# Fitting a minibinder to a Lysobacter MEKHLA domain

How can a small protein grip a surface where oily patches sit right beside charges? This site, on a MEKHLA domain-containing protein from Lysobacter, mixes alanine, leucine and valine with aspartate and glutamate. A binder has to cover the nonpolar groups without leaving charged ones cut off from both water and a partner.

The target sequence is: MPDRTELAAAHALIESSYLHWTGQALSDETDRVDWLYSQAPFALLAHGGQDDPLFIYANTAAQTLFEYSWEQIVGLPSRLSAPQAQRSARATALRQVETEGLVRNYSGLRVSRNGRRFWIESVTLWKLRDAAGGSAGLAALIPSWRSD

The starting binder, 93 residues long, is: SRDLTPEERRLFAAGRPQLERILEEYERRYRRRRARGEDGDAGAPDRRFIALARLFFAVAGNPAAGLSDEATFRLLQRIMRLHRRTERLRRQQ

The predicted pose of the binder on its target:
Amino acid sequence: MPDRTELAAAHALIESSYLHWTGQALSDETDRVDWLYSQAPFALLAHGGQDDPLFIYANTAAQTLFEYSWEQIVGLPSRLSAPQAQRSARATALRQVETEGLVRNYSGLRVSRNGRRFWIESVTLWKLRDAAGGSAGLAALIPSWRSD
Amino acid sequence: SRDLTPEERRLFAAGRPQLERILEEYERRYRRRRARGEDGDAGAPDRRFIALARLFFAVAGNPAAGLSDEATFRLLQRIMRLHRRTERLRRQQ
Repeated sequence: MPDRTELAAAHALIESSYLHWTGQALSDETDRVDWLYSQAPFALLAHGGQDDPLFIYANTAAQTLFEYSWEQIVGLPSRLSAPQAQRSARATALRQVETEGLVRNYSGLRVSRNGRRFWIESVTLWKLRDAAGGSAGLAALIPSWRSD
Repeated sequence: SRDLTPEERRLFAAGRPQLERILEEYERRYRRRRARGEDGDAGAPDRRFIALARLFFAVAGNPAAGLSDEATFRLLQRIMRLHRRTERLRRQQ
């Protein structure tokens, strides 16, 4: 379970960056952080801005989908969520996000902690911006998925 | 002899409670490793600590921008030393 300060910091980064690139809030709910984390029908993930990026956030839908707890997914290299054969294609999409800031309608093959393969669909990817406006990682909004 | 940079001061003030929790967990892990006789007691923190540190740095002006994981760890250690020194001086008035 994330504590309130971890959750608040991740949501500040994820949501402000989403607003920057799309002009829209991720949610209009009054308890926005709690809704996005616990109740949102979509999977939400983020990784940090480094070579071989590490996950810094996953909402409960993402934890269920990828079969990781919070303690297991935070700090996990995000490349491990894709099968080896798909990592090059994934890296290409991530470079496009770094250059353009926002990619919509992305699809890709993913793998859970237990080896279950599934396609993520209609994914929105966006670049995370630090407080100075520099690159600080990437987030993904995954509204649907299907078995491989 | 160097005072904190403006960014380091802002990070310290804005993220202090979260950074203190990271530092405390890091010290517990180091102490457990030393108690078990594991060499490399100055070794790099685990990836979870690096991820959380980068997250908090990002929201606070990101003094870790462009740093390797090792350099991010050294920055965290430096902030930790400065925090502890500041606490000692405040208590000694």

The binder's second helix lies across the target's helical Ala9 and Ala10 and its loop residue Leu54. Each trial mutates the best design so far and is compared with it. All structures and binding changes here come from a computational model judging predicted interfaces, and none is measured.

## Trial 1

Do Arg48 to Lys and Asn62 to Ser increase, decrease or preserve predicted binding? They decrease it.

Arg48, in the binder's second helix, forms a salt bridge with target Glu6, while loop residue Asn62 hydrogen-bonds to target Asp130. Lysine keeps the charge but only grazes target Glu71, Val74 and Gly75, serine finds no lasting partner, and the binder moves. Either lost polar link could be responsible.

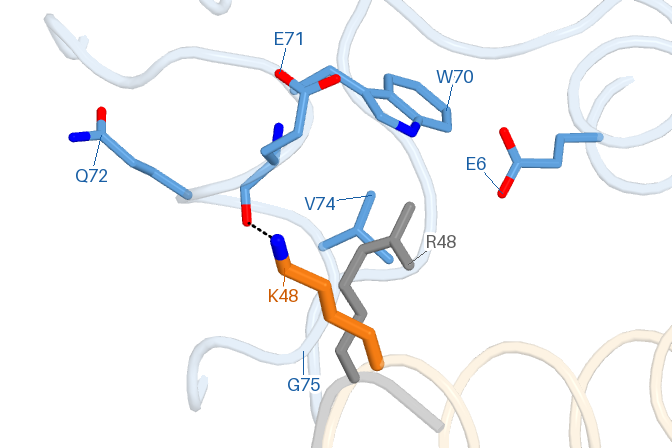
Arg48 to Lys near target Glu6, Glu71, Val74 and Gly75, with the old side chain gray, the new one orange and target residues blue. In every panel, a dashed line is a polar contact in that particular model; only those that persist from model to model count as bonds in the text.

## Trial 2

Is a variant with Arg48 to Leu and Asn62 to Tyr predicted to bind worse? Yes, far worse.

The model cannot place it reliably, so its contacts are unknown. Leucine cannot form a salt bridge with target Glu6, and tyrosine may be too large for asparagine's place.

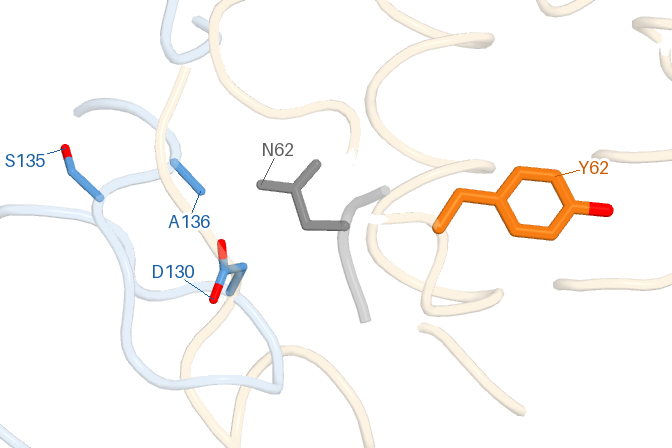
Asn62 to Tyr, overlaid on the earlier pose, near target Asp130, Ser135 and Ala136.

## Trial 3

Are Asp3 to Pro and Ile50 to Phe a predicted gain, loss or neutral change? A large gain, and both are carried forward.

Neither residue at binder position 3 holds on to the target. In the second helix, Ile50 rests against target Leu54, and phenylalanine covers Gln50 as well. The binder resettles: Asn62 trades its hydrogen bond to target Asp130 for one to the Arg129 backbone, Ala65 meets target Ala12, and Ala58 gives up a backbone bond to target Ala131. The broad ring is a plausible cause, though proline's share cannot be separated.

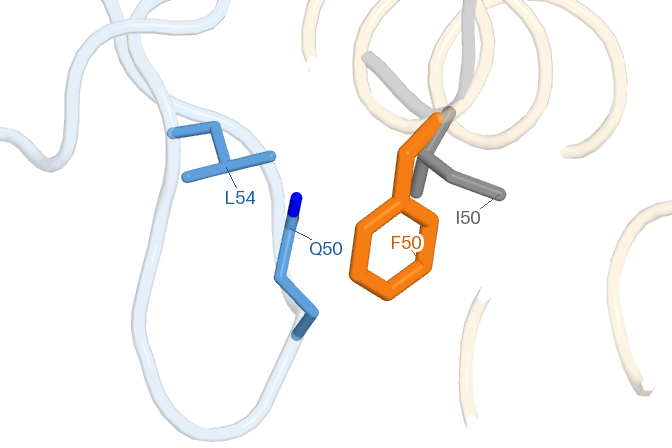
Ile50 to Phe beside target Gln50 and Leu54.

## Trial 4

What do Ala51 to Ser and Gly61 to Leu do to predicted binding? They leave it about unchanged, and neither is kept.

In the second helix, serine exchanges alanine's contact with target Leu54 for hydrogen bonding to the target backbone at Phe55 and Gly75. That may only repay the cost of taking a hydroxyl out of water. Loop position 61 just brushes target Ala131 either way.

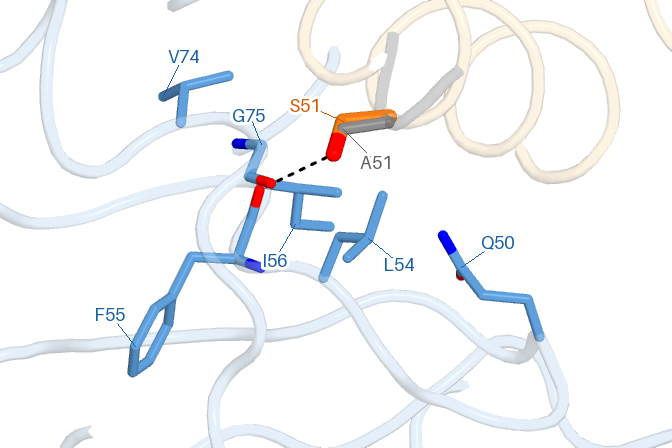
Ala51 to Ser among target Leu54, Phe55 and Gly75.

## Trial 5

Do Arg47 to Thr and Arg74 to Asn make the modelled binding worse? No, it is about equivalent, and neither is adopted.

Arg47, in the second helix, stretches over target Leu54, Gly75 and Pro77. Threonine retains just Gly75 but hydrogen-bonds to its backbone, perhaps compensating. In the third helix, asparagine nearly loses Arg74's contact with target Thr5.

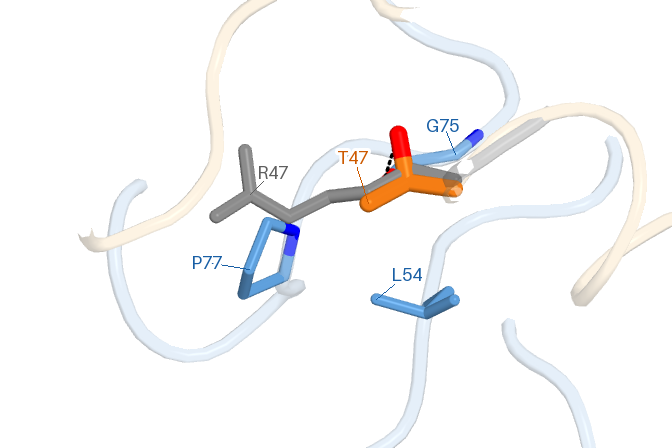
Arg47 to Thr near target Leu54, Gly75 and Pro77.

## Trial 6

Would you label Gly61 to Arg with Leu75 to Ala a gain, a loss or neutral? The prediction is a loss.

Leu75, in the third helix, sits against target Thr5 and Glu6, whereas alanine scarcely reaches Thr5. Arg61 still only skims target Ala131. Other contacts rearrange, and binder Arg48 loses its salt bridge to Glu6, which may contribute to the decline.

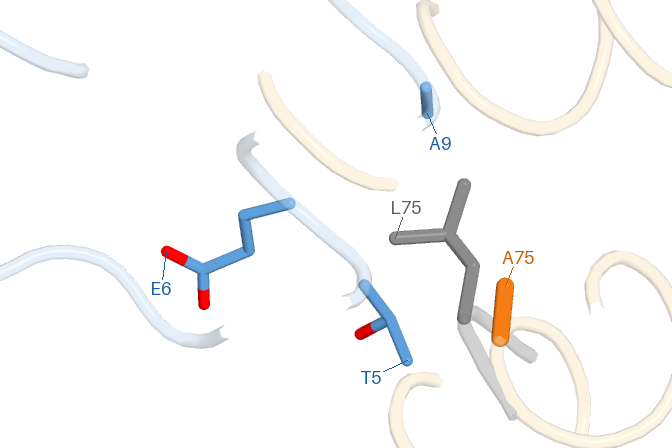
Leu75 to Ala facing target Thr5, Glu6 and Ala9.

## Trial 7

With Gly43 to Pro and Ala65 to Val, does computed binding rise, fall or hold? It roughly holds, so neither is kept.

In the binder's loop, valine extends alanine's contact with target Ala12 to Leu13. In the second helix, Gly43's backbone hydrogen bond to target Gln72 disappears with proline, which has no amide hydrogen to donate. The effects may cancel.

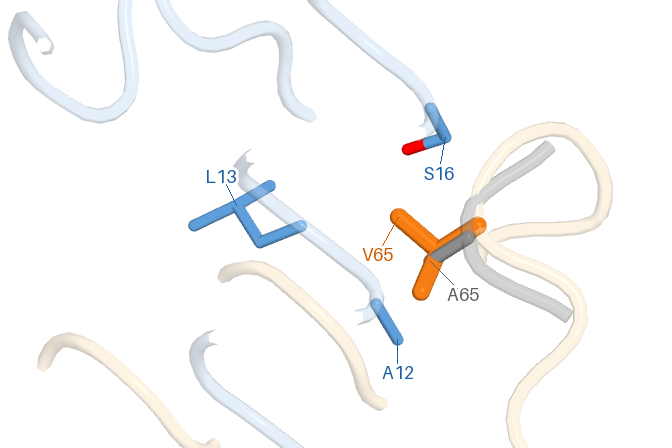
Ala65 to Val beside target Ala12, Leu13 and Ser16.

## Trial 8

Is the variant with Arg34 to His and Gly61 to Phe expected to be weaker? Yes, much weaker.

No dependable bound arrangement emerges. Arg34, in the first helix, pairs with target Asp52, although it also lies near the like-charged Arg79. Histidine is shorter and mostly neutral, and phenylalanine could disturb the loop at 61. The cause remains open.

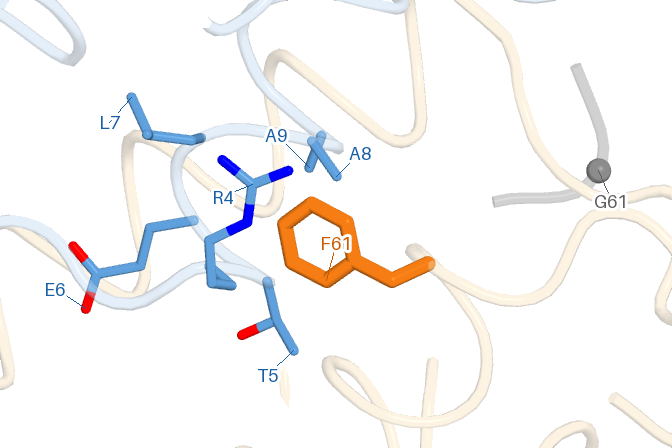
Gly61 to Phe, overlaid on the earlier pose, with target Thr5, Glu6, Ala8 and Ala9.

## Trial 9

Do Ala42 to Leu and Asn62 to Phe amount to a gain, a loss or neither? A large predicted loss.

The complex is too uncertain to read. Leucine adds bulk where Ala42, in the second helix, meets target Gln72. Phenylalanine's ring cannot reproduce Asn62's hydrogen bond to the target's Arg129 backbone. Either could spoil the fit.

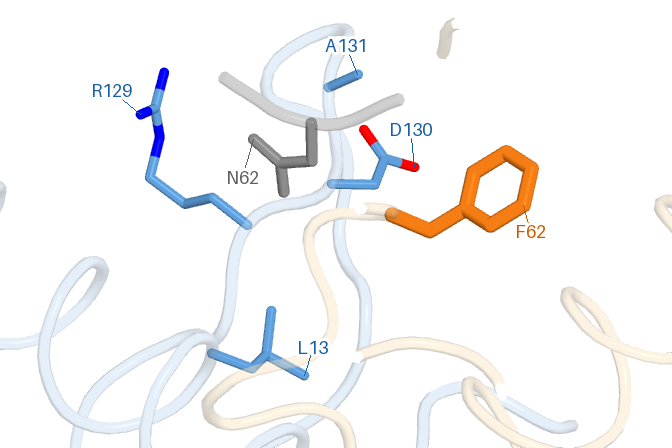
Asn62 to Phe, overlaid on the earlier pose, near target Arg129, Asp130 and Ala131.

## Trial 10

How does predicted binding respond to Leu55 to Asp and Arg74 to Lys? It decreases sharply.

The model finds no convincing placement. Leu55, in the second helix, covers target Ala9, Ala10 and Leu13, a nonpolar patch ill suited to a carboxylate. Aspartate is the likelier culprit, since lysine is a mild change at a position that accepts asparagine in trial 5.

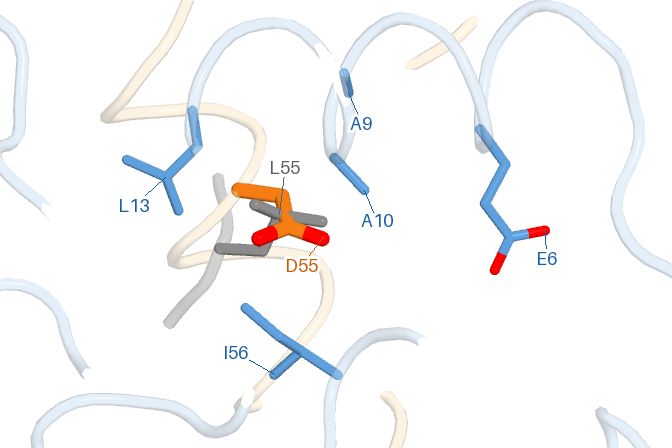
Leu55 to Asp facing target Ala9, Ala10 and Leu13.

## Trial 11

Do Arg34 to Asp and Leu75 to Glu worsen the binding prediction? Yes, greatly.

The binder's position cannot be established. Both mutations introduce acids at positions that face target acids, Asp52 for position 34 and Glu6 for position 75, so repulsion is a reasonable inference.

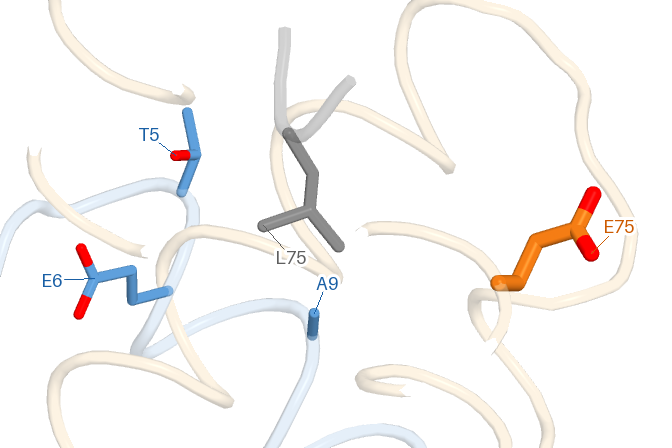
Leu75 to Glu, overlaid on the earlier pose, near target Thr5, Glu6 and Ala9.

## Trial 12

Gain, loss or neutral: where do Tyr30 to Trp and Arg74 to Met fall? They are predicted to be about neutral, and are set aside.

In the first helix, tryptophan gives up Tyr30's hydrogen bond to target Asp52 but spreads from that residue onto Leu54 and Pro77, apparently an even trade. Methionine keeps the contact with target Thr5, suggesting that position 74 needs no charge.

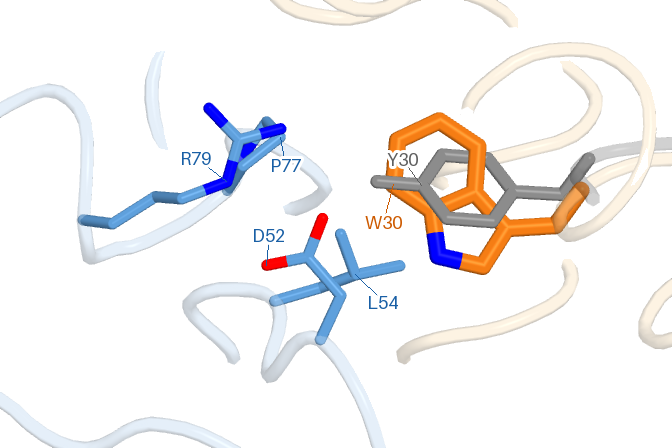
Tyr30 to Trp beside target Asp52, Leu54 and Pro77.

## Trial 13

Do Ala58 to Val and Leu75 to Ala raise, lower or maintain modelled binding? They roughly maintain it, and neither is retained.

In the second helix, valine keeps alanine's contact with target Leu13 and adds Asp130 and Ala136. Ala75 again draws away from target Thr5 and Glu6, but binder Phe56 now touches both. These additions may offset the missing leucine, which is evidently not indispensable.

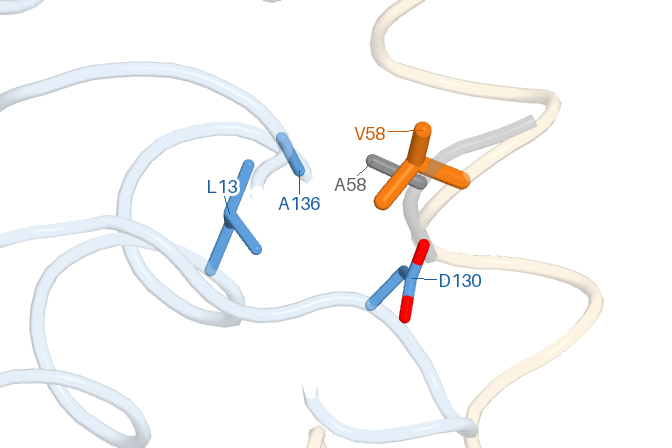
Ala58 to Val among target Leu13, Asp130 and Ala136.

## Trial 14

Is the design with Arg54 to Glu and Leu75 to His a poorer predicted binder? Yes, by a wide margin.

Glutamate, in the second helix, touches target Gln50 more fully than arginine does. Histidine keeps target Thr5 but loses Glu6. These modest changes do not explain so large a fall, though a charge reversal near the target's acidic loop may matter.

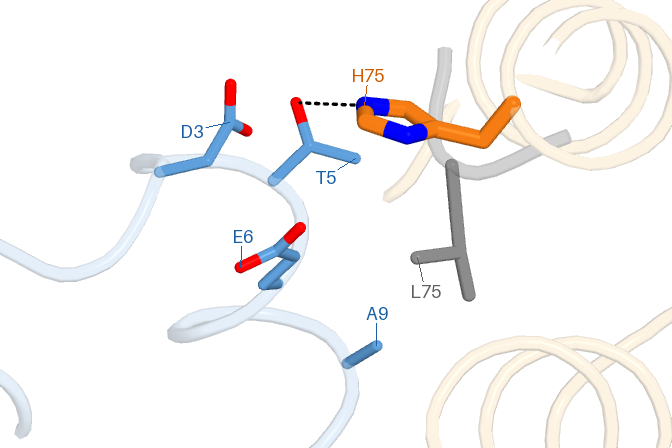
Leu75 to His near target Asp3, Thr5 and Glu6.

## Trial 15

Should Val59 to Arg with Asn62 to Arg count as a gain, a loss or neutral? The model predicts a large loss.

Val59, in the second helix, fits against target Ala9 and Leu13. Arginine lies over Ala12 and Leu13 instead, and binder Ala65 loses Ala12. Arg62 still touches target Ala131 but drops the hydrogen bond to Arg129. Both that lost bond and a bulky charge on nonpolar surface are plausible costs.

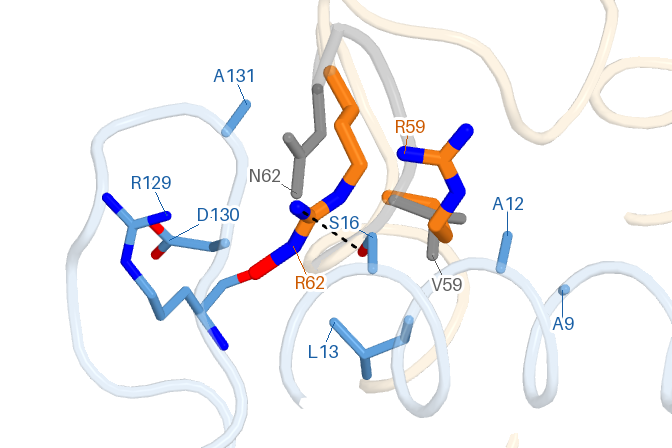
Val59 to Arg and Asn62 to Arg near target Ala9, Ala12, Leu13, Arg129 and Ala131.

## Trial 16

What effect do Arg34 to Phe and Ala58 to Gln have on expected binding? It stays about the same, and neither goes forward.

Phenylalanine rests against target Asp52 without a salt bridge, while glutamine exchanges target Leu13 for Ala136. Arg34's charge therefore looks dispensable, perhaps because removing it also ends repulsion from target Arg79.

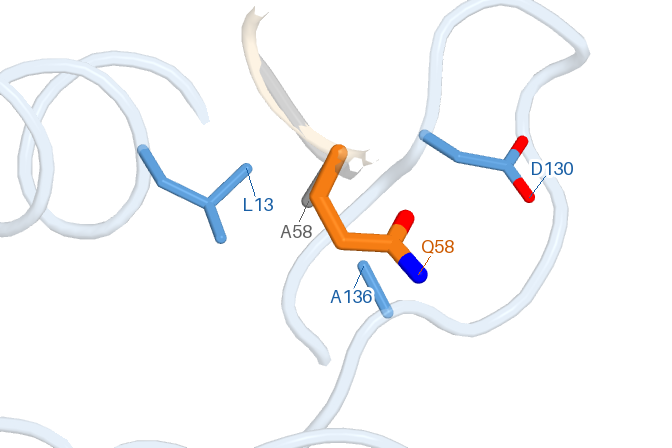
Ala58 to Gln near target Leu13, Asp130 and Ala136.

## Trial 17

Do Arg34 to Glu and Gly61 to Ile leave predicted binding worse? Yes, far worse.

The model settles on no trustworthy complex. Glutamate could repel target Asp52, and branched isoleucine could strain the loop, although leucine is tolerated there in trial 4. The two cannot be separated.

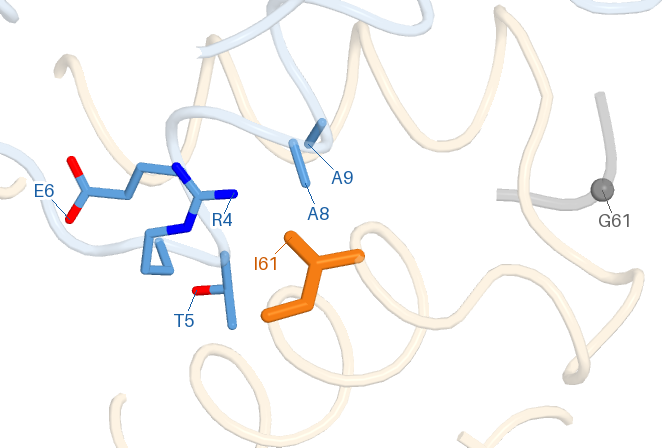
Gly61 to Ile, overlaid on the earlier pose, with target Thr5, Glu6, Ala8 and Ala9.

## Trial 18

Are Leu11 to Ala and Ala65 to Val a computed gain, loss or neutral change? A gain, and both are kept.

Position 11, in the first helix, makes no persistent target contact before or after. Valine again reaches target Leu13 as well as Ala12, now with binder Gly43 left in place. The extra nonpolar coverage probably helps, but an indirect effect of Ala11 is possible.

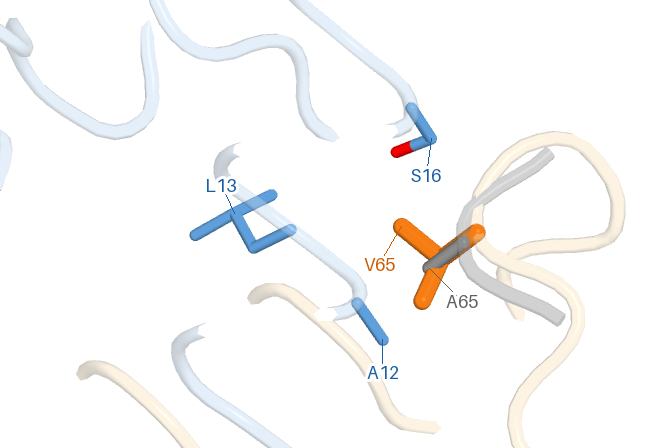
Ala65 to Val against target Ala12 and Leu13, with Ser16 nearby.

## What this target wants

The best design overall carries Asp3 to Pro, Leu11 to Ala, Ile50 to Phe and Ala65 to Val. It is predicted to bind far better than the starting design, with a confidently modelled interface.

Its sequence is: SRPLTPEERRAFAAGRPQLERILEEYERRYRRRRARGEDGDAGAPDRRFFALARLFFAVAGNPAVGLSDEATFRLLQRIMRLHRRTERLRRQQ

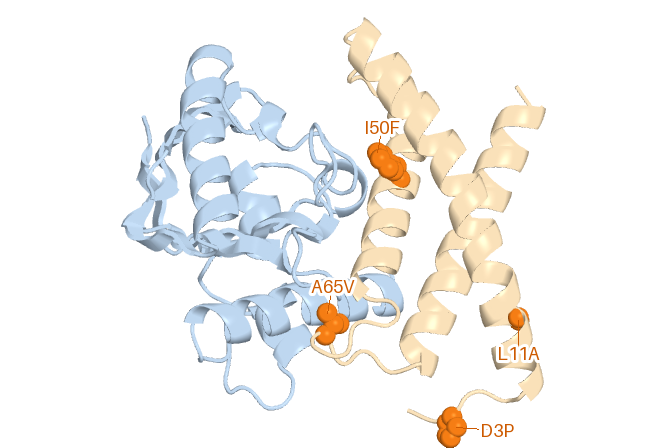
The final complex, with the target pale blue, the binder pale orange and the side chains that differ from the start as orange spheres.

The predictions favor nonpolar cover for the target's helical patch from Ala9 to Leu13, supplied by binder Leu55, Val59, Val65 and Leu67. They also favor an aromatic at binder position 50, over target Gln50 and Leu54.

Around these, they favor keeping Arg48 opposite target Glu6 and Asn62 by the target's Arg129 backbone. Every variant replacing either fares worse, though always alongside another mutation. The final model adds salt bridges from binder Arg34 to target Asp51, binder Asp39 to target Arg79, and binder Arg78 to target Asp3 and Glu6.

Binder positions 30, 47, 51, 58 and 74 appear more forgiving, but extra contacts there bring no clear predicted benefit. The results argue against charges at 55 and 59, acids at 34, 54 and 75, and bulky residues at 62. For this target, the predictions favor a close nonpolar fit bordered by well-matched polar partners.